# Substitutions in a minibinder against a DUF3077 domain-containing protein

The starting design was a 90-residue, three-helix minibinder modelled against a DUF3077 domain-containing protein. All structures and binding effects described here were computed, and none was measured.

Target: MTTPEFPRPQPYRAADDEVPEQTPALDPTAFIATLTRIGKGAAADGQPWPELHPMPGRRVALADADCALAGLRVALEMLLAAERVRQSGPHDEYVGDRVMEGLMMACLALSAQVSARMRPEE

Starting binder: DEEEEEEEDEEEEENKRRSLPSLIEALKFMLAIFKRAKSDDDEGDDIEEFIRGLFNALIPAYNFAMRLAQEVGDEESEEELNELRREMQQ

Backbone model:
Amino acid sequence: MTTPEFPRPQPYRAADDEVPEQTPALDPTAFIATLTRIGKGAAADGQPWPELHPMPGRRVALADADCALAGLRVALEMLLAAERVRQSGPHDEYVGDRVMEGLMMACLALSAQVSARMRPEE
Amino acid sequence: DEEEEEEEDEEEEENKRRSLPSLIEALKFMLAIFKRAKSDDDEGDDIEEFIRGLFNALIPAYNFAMRLAQEVGDEESEEELNELRREMQQ
Repeated sequence: MTTPEFPRPQPYRAADDEVPEQTPALDPTAFIATLTRIGKGAAADGQPWPELHPMPGRRVALADADCALAGLRVALEMLLAAERVRQSGPHDEYVGDRVMEGLMMACLALSAQVSARMRPEE
Repeated sequence: DEEEEEEEDEEEEENKRRSLPSLIEALKFMLAIFKRAKSDDDEGDDIEEFIRGLFNALIPAYNFAMRLAQEVGDEESEEELNELRREMQQ
């Protein structure tokens, strides 16, 4: 019979057997690992591109374009939020014209990178 | 030799004046958001995806700013961008 005090680790008892660190989403080691996979041609979410591409340089270019596109989406979301605050939000929450211009320039640079990586070179 | 195209010089100076400082300010803003999101204990998938997207925006924007600083020979901006790079790798 299971002993009356079957030695399941007590959840609150400093978890001698269960010393799992909480797993916050932002483990720096996992972040660095994701960056490494992206540099080897993984997509922006860290998943590998399909292996059907016959040219490794093309895979890296497409992965780079996917990363830039994901970054562009986030930059545009930030820009849109800032623009909505500028139009109808509290005045003291506006990020300012300088940041707005810089975000627009970042979006242009990201867009240019997507375009450059997607076009075949001559 | 010639003061040909003072308009052209002024236009380039204005672009340099607006582009480089504004881009550095946007980089600082994005980095501040990135650091705040990293310190959040929220484990939502949306936060992880946002942080990856923000990092994917930071790298190309930084490279663009550094290229621009080098093209115009702005060594002070290059030094500031190098410091930002160290912060991003933190």

Binder helix 1 laid Leu23, Ala26, Phe29, Met30 and Ile33 across a largely nonpolar surface that included target Met78, Val99, Gly102, Leu103, Met105 and Ala106. At its edge, binder Ser22 hydrogen-bonded to target Glu101. On helix 2, Phe50 and Leu54 touched target Val74, Ala57 faced Gly71, Pro60 met Leu110 and Gln113, and Phe64 rested on Ala109.

## R18H+S39F+L54R

Modelling placed R18H+S39F+L54R far below the starting design, with no reliable binding arrangement. Binder Arg18 and Ser39 had made no lasting target contacts, whereas Leu54 had lain against target Val74. A charge beside that nonpolar residue was a plausible cause, though it was not tested alone.

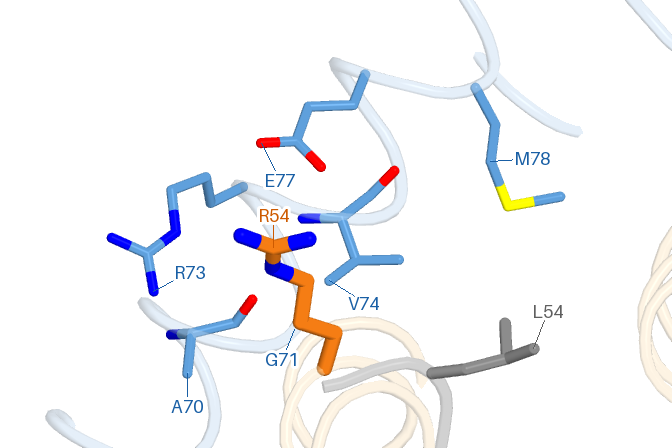
L54R overlaid on the earlier pose near target Val74 and Met78, with the old side chain gray, the new one orange and target residues blue. Here and below, any dashes link polar atoms that lie close in one sampled model; some don't hold up in repeat predictions, and the text doesn't count them.

## S22N

The S22N variant was predicted to engage the target more strongly than the starting design. Asn22 kept the hydrogen bond to target Glu101 and added one to Arg98, while binder Ser19 also bonded to Glu101. An amide can both donate and accept hydrogen bonds, which probably suited these oppositely charged neighbours. This became the best design so far.

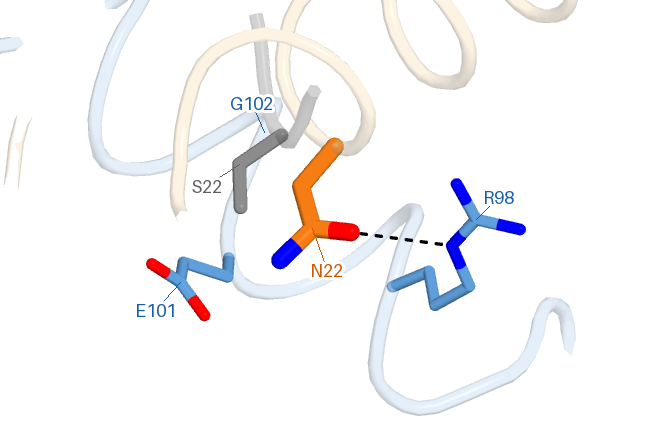
S22N beside target Arg98 and Glu101, with the old binder overlaid on the new pose.

## M30L

Upon M30L, the complex was predicted to form far less readily, and its geometry became uncertain. Binder Met30 had touched both target Met78 and Leu103. Leucine is also hydrophobic, so the loss suggested a need for methionine's reach or flexibility.

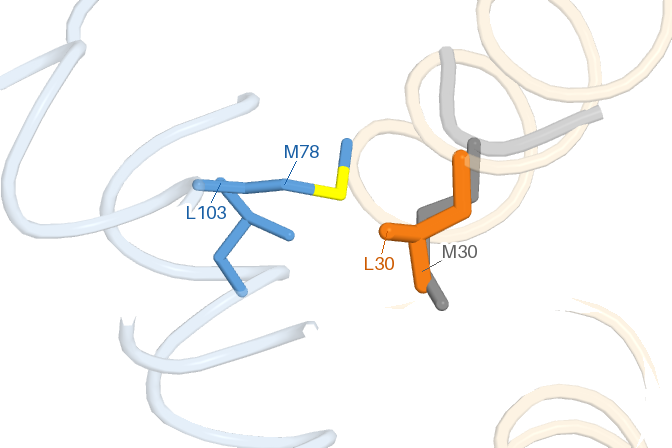
M30L overlaid on the earlier pose beside target Met78 and Leu103.

## M30E

The calculations put M30E far below the best design so far and found no dependable placement. Glutamate is unbranched like methionine, but burying its charge against target Met78 and Leu103 would probably be costly.

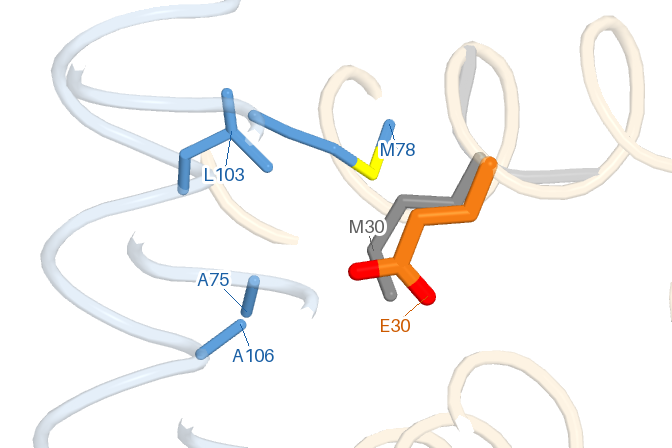
M30E overlaid on the earlier pose among target Ala75, Met78, Leu103 and Ala106.

## M30V

The M30V variant was expected to bind much more weakly than the best design so far, again without a settled pose. Short, branched valine presumably could not span target Met78 and Leu103. The binder kept Met30.

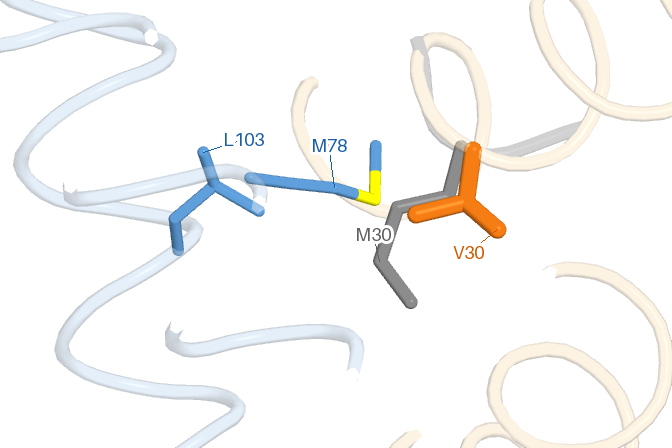
M30V overlaid on the earlier pose near target Met78 and Leu103.

## A26V+L54F

With A26V+L54F, predicted complex formation fell sharply and no convincing arrangement emerged. Binder Ala26 had sat against target Gly102 and Leu103, and Leu54 against Val74. Both substitutions added bulk, so either could have crowded the interface.

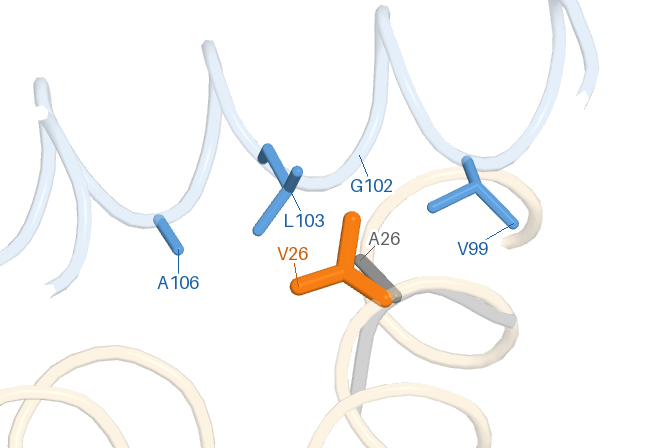
A26V overlaid on the earlier pose near target Val99, Gly102 and Leu103.

## A61M+F64Y

Modelling ranked A61M+F64Y far below the best design so far and could not dock it reliably. Binder Ala61 had grazed target Ala106, and Phe64 had covered Ala109. Methionine may have been too long, or the tyrosine hydroxyl may have lacked a partner.

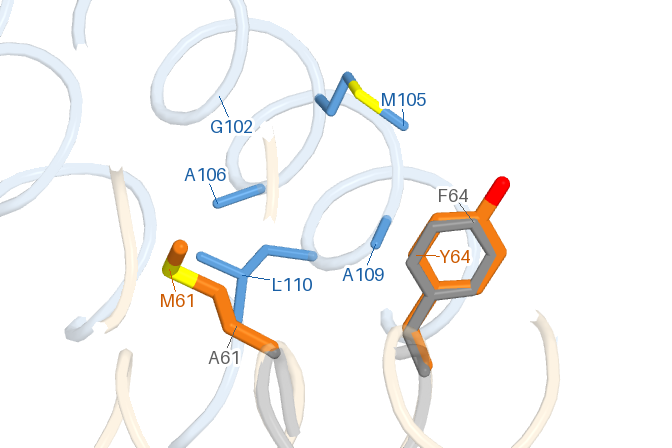
A61M+F64Y overlaid on the earlier pose near target Met105, Ala106 and Ala109.

## L23V+Q89L

The L23V+Q89L variant was predicted to engage the target less strongly than the best design so far. The shorter Val23 kept target Met105 but lost Ala106, and binder Ser19 lost its hydrogen bond to Glu101. Position 89, on helix 3, stayed clear of the target. The lost contacts may have mattered, but neither substitution was isolated.

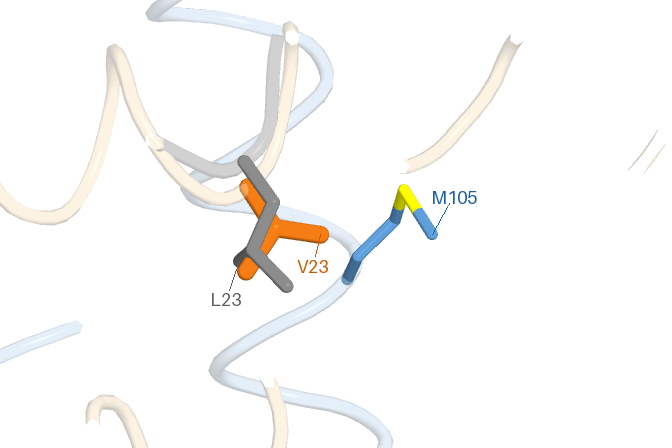
L23V beside target Met105, with the old binder overlaid on the new pose.

## N22D+A26I+L54Y

Upon N22D+A26I+L54Y, the modelled complex formed far less readily and had no well-defined geometry. Aspartate removed the hydrogen-bond donor of Asn22 and brought a negative charge near target Glu101. Ile26 and Tyr54 added bulk where the binder had met Gly102 and Val74. Any of these could have contributed.

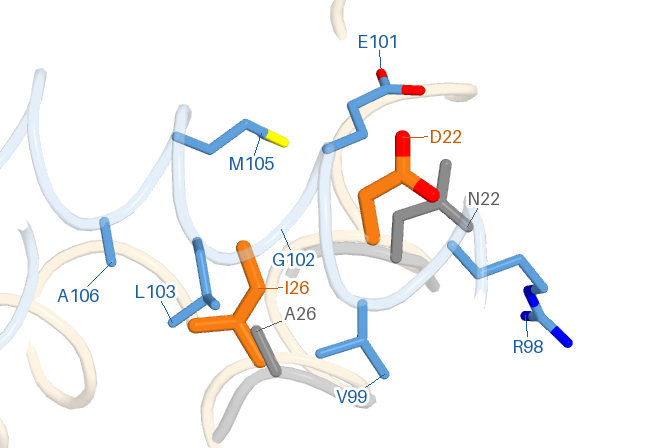
N22D+A26I overlaid on the earlier pose near target Arg98, Glu101 and Gly102.

## A26S

Computed binding placed A26S far below the best design so far. Ser26 stayed against target Gly102 and hydrogen-bonded to the backbone of Val99 and Leu103, but lost alanine's packing against Leu103. The new bonds perhaps failed to repay the cost of burying a hydroxyl. Along with the valine and isoleucine variants, this suggested a site suited to something both small and nonpolar.

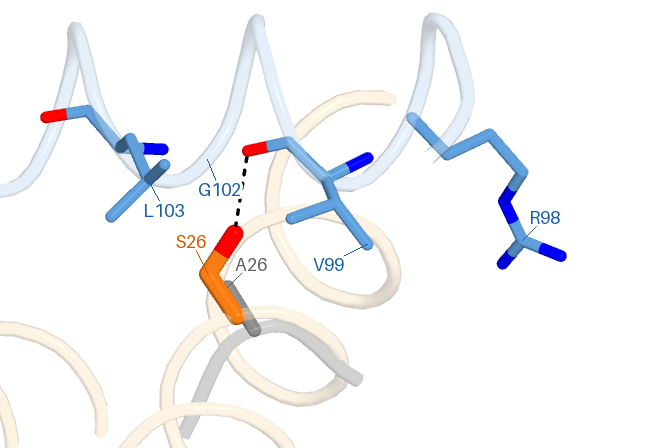
A26S near target Val99, Gly102 and Leu103, with the old binder overlaid on the new pose.

## N22Q+G53A+A57I

The N22Q+G53A+A57I variant had much weaker predicted binding than the best design so far, and its placement was unresolved. Glutamine lengthened the amide that had bridged target Arg98 and Glu101. Binder Gly53 and Ala57 had both faced target Gly71, where the helices probably left little room for enlargement. These effects could not be separated.

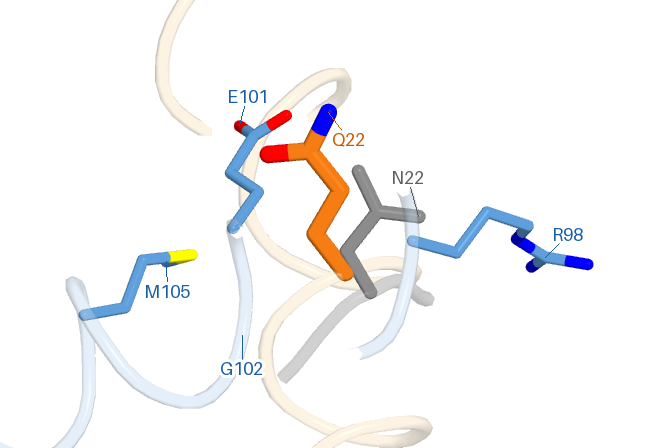
N22Q overlaid on the earlier pose near target Arg98 and Glu101.

## A57R

After A57R, the complex was expected to form far less readily, and no credible pose remained. Glycine has no side chain, so target Gly71 had allowed binder Ala57 to approach closely. A long, charged arginine probably could not fit there.

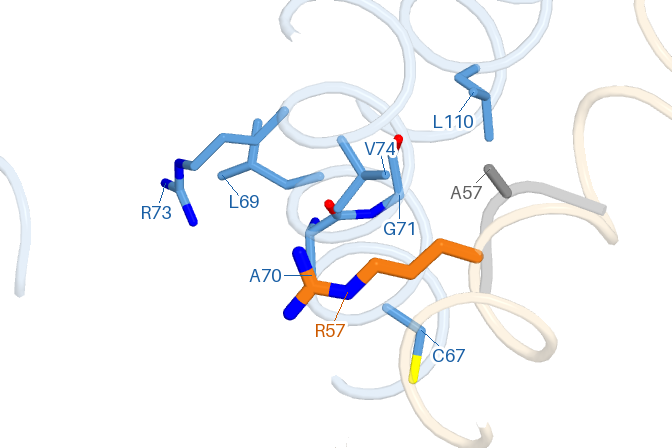
A57R overlaid on the earlier pose near target Cys67, Gly71 and Val74.

## M30N+I33M

Modelling put M30N+I33M far below the best design so far, with an uncertain binding mode. Binder Met30 and Ile33 had shared target Met78. A short, polar Asn30 seemed the likelier problem, given the other losses at that position, so Met33 could not be judged.

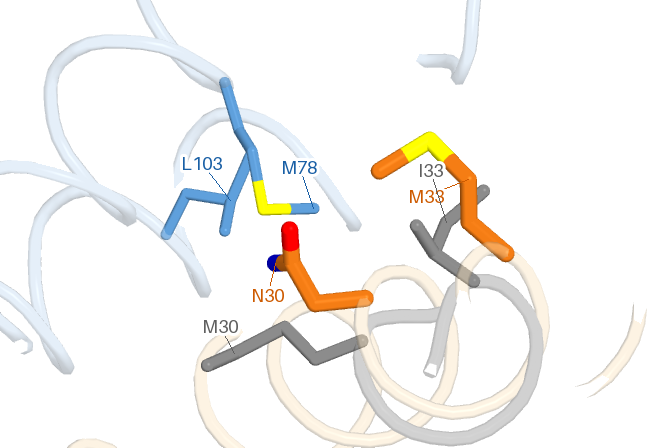
M30N+I33M overlaid on the earlier pose beside target Met78 and Leu103.

## L23V+L54A+P60Y

The L23V+L54A+P60Y variant was predicted to engage the target more strongly than the best design so far. Tyr60 kept proline's contacts with target Leu110 and Gln113, reached Cys67 and Ala68, and hydrogen-bonded to both the side chain and backbone of Asp64. Replacing proline may also have steadied helix 2.

Val23 again lost target Ala106, and Ala54 only brushed Val74 and Met78. The binder shifted, with Phe29 picking up target Leu103 and Phe64 picking up Met105. Tyr60 was the most plausible source of the gain, but it was not isolated. All three substitutions were carried forward.

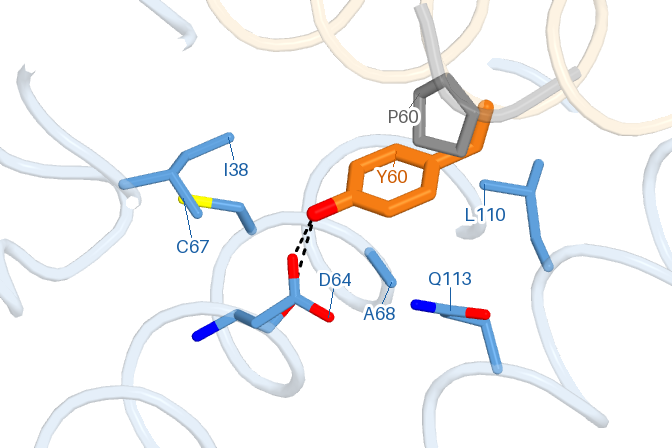
P60Y among target Asp64, Cys67, Leu110 and Gln113, with the old binder overlaid on the new pose.

## N22T+D45L+F64I

Upon N22T+D45L+F64I, the predicted complex formed far less readily and lacked a trustworthy arrangement. Threonine may have been too short to link target Arg98 and Glu101, and isoleucine removed the ring that had covered Met105 and Ala109. Binder Asp45 had made no persistent target contact. The responsible substitution remained unclear.

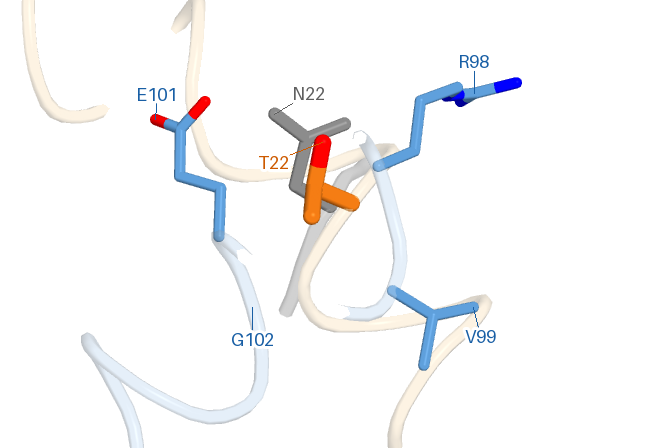
N22T overlaid on the earlier pose near target Arg98 and Glu101.

## G44S+A61T

The predictions placed G44S+A61T above the best design so far. The binder shifted, and Thr61 sat against target Ala106, which alanine had only skimmed. A modest enlargement may have filled space that methionine would overfill. Ser44 lay in a loop without lasting target contacts, although an indirect effect was possible. Both were kept.

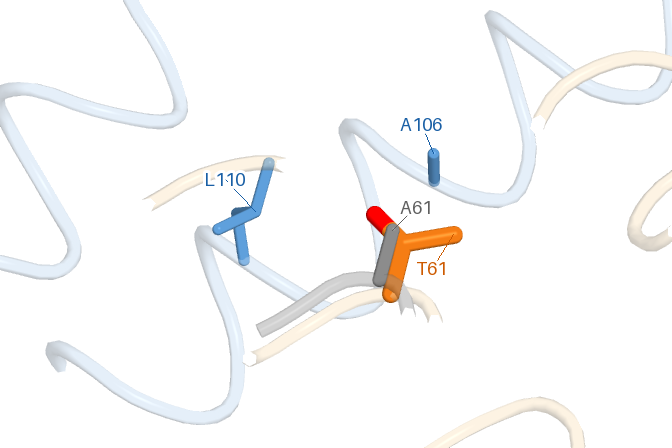
A61T beside target Ala106 and Leu110.

## D45P+E49S

The D45P+E49S variant was expected to bind about as strongly as the best design so far. Position 45 remained out of contact, and Ser49 lost glutamate's faint touch on target Arg73. Although the pose moved, these acidic side chains appeared to contribute little. The pair was not adopted.

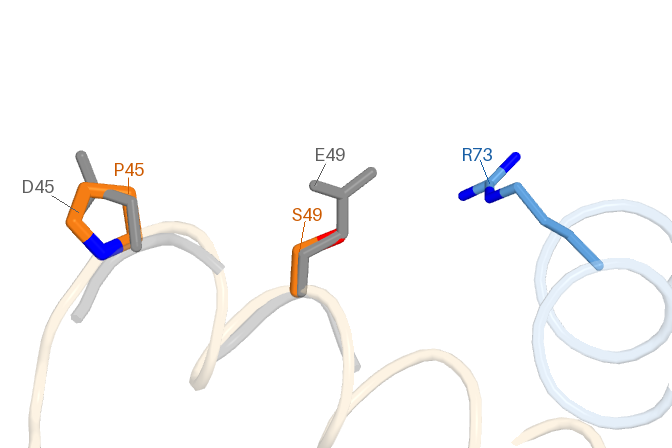
D45P+E49S with target Arg73, showing the old binder overlaid on the new pose.

## F50H+G53L+A57S

With F50H+G53L+A57S, the modelled complex formed less readily than with the best design so far. His50 traded packing on target Val74 for a hydrogen bond to Glu77. Leu53 made only glancing contacts, while Ser57 bonded to the Gly71 backbone and touched Val74.

The binder shifted, bringing Phe55 and Ile59 onto target Phe31 and Ile59 onto Thr34, but pulling Asn56 off Cys67 and Thr61 off Ala106. The new contacts apparently did not offset the lost packing, and the substitutions were not kept.

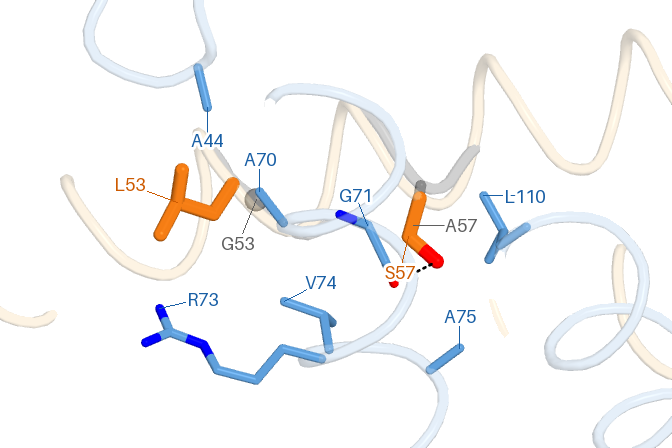
G53L+A57S near target Ala70, Gly71 and Val74, with the old binder overlaid on the new pose.

## The final design and what the target wants

The best design overall carried S22N+L23V+G44S+L54A+P60Y+A61T. Its predicted binding was far better than that of the starting design, and its interface was modelled with confidence.

Final binder: DEEEEEEEDEEEEENKRRSLPNVIEALKFMLAIFKRAKSDDDESDDIEEFIRGAFNALIYTYNFAMRLAQEVGDEESEEELNELRREMQQ

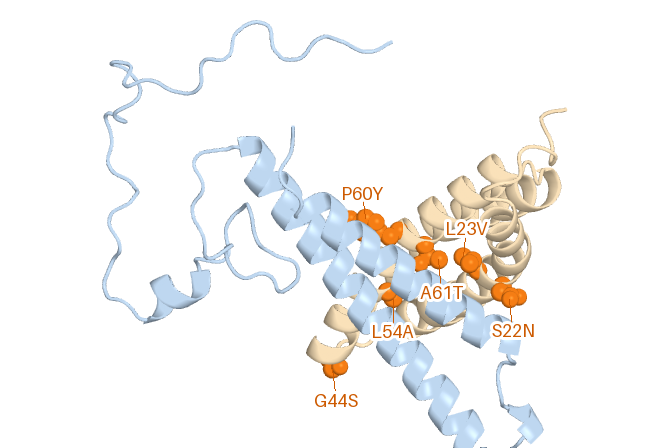
The final complex, with the target pale blue, the binder pale orange and side chains that differ from the start as orange spheres.

On binder helix 1, the predictions favored a flexible, hydrophobic Met30 against target Met78 and Leu103, flanked by Phe29 and Ile33. They also favored a small, nonpolar Ala26 against Gly102 and a neutral Asn22 amide bridging Arg98 and Glu101.

On helix 2, they favored a small Ala57 opposite target Gly71. With less certainty, because these positions changed only in combinations, they supported Tyr60 reaching Asp64, a compact Thr61 on Ala106, and aromatic Phe50 and Phe64 on Val74 and Ala109 respectively. Smaller side chains at 23 and 54 were tolerated alongside Tyr60.

The predictions argued against replacing Met30, adding bulk or charge opposite the target's glycines, putting large residues at binder position 54, and trading nonpolar packing for buried hydrogen bonds.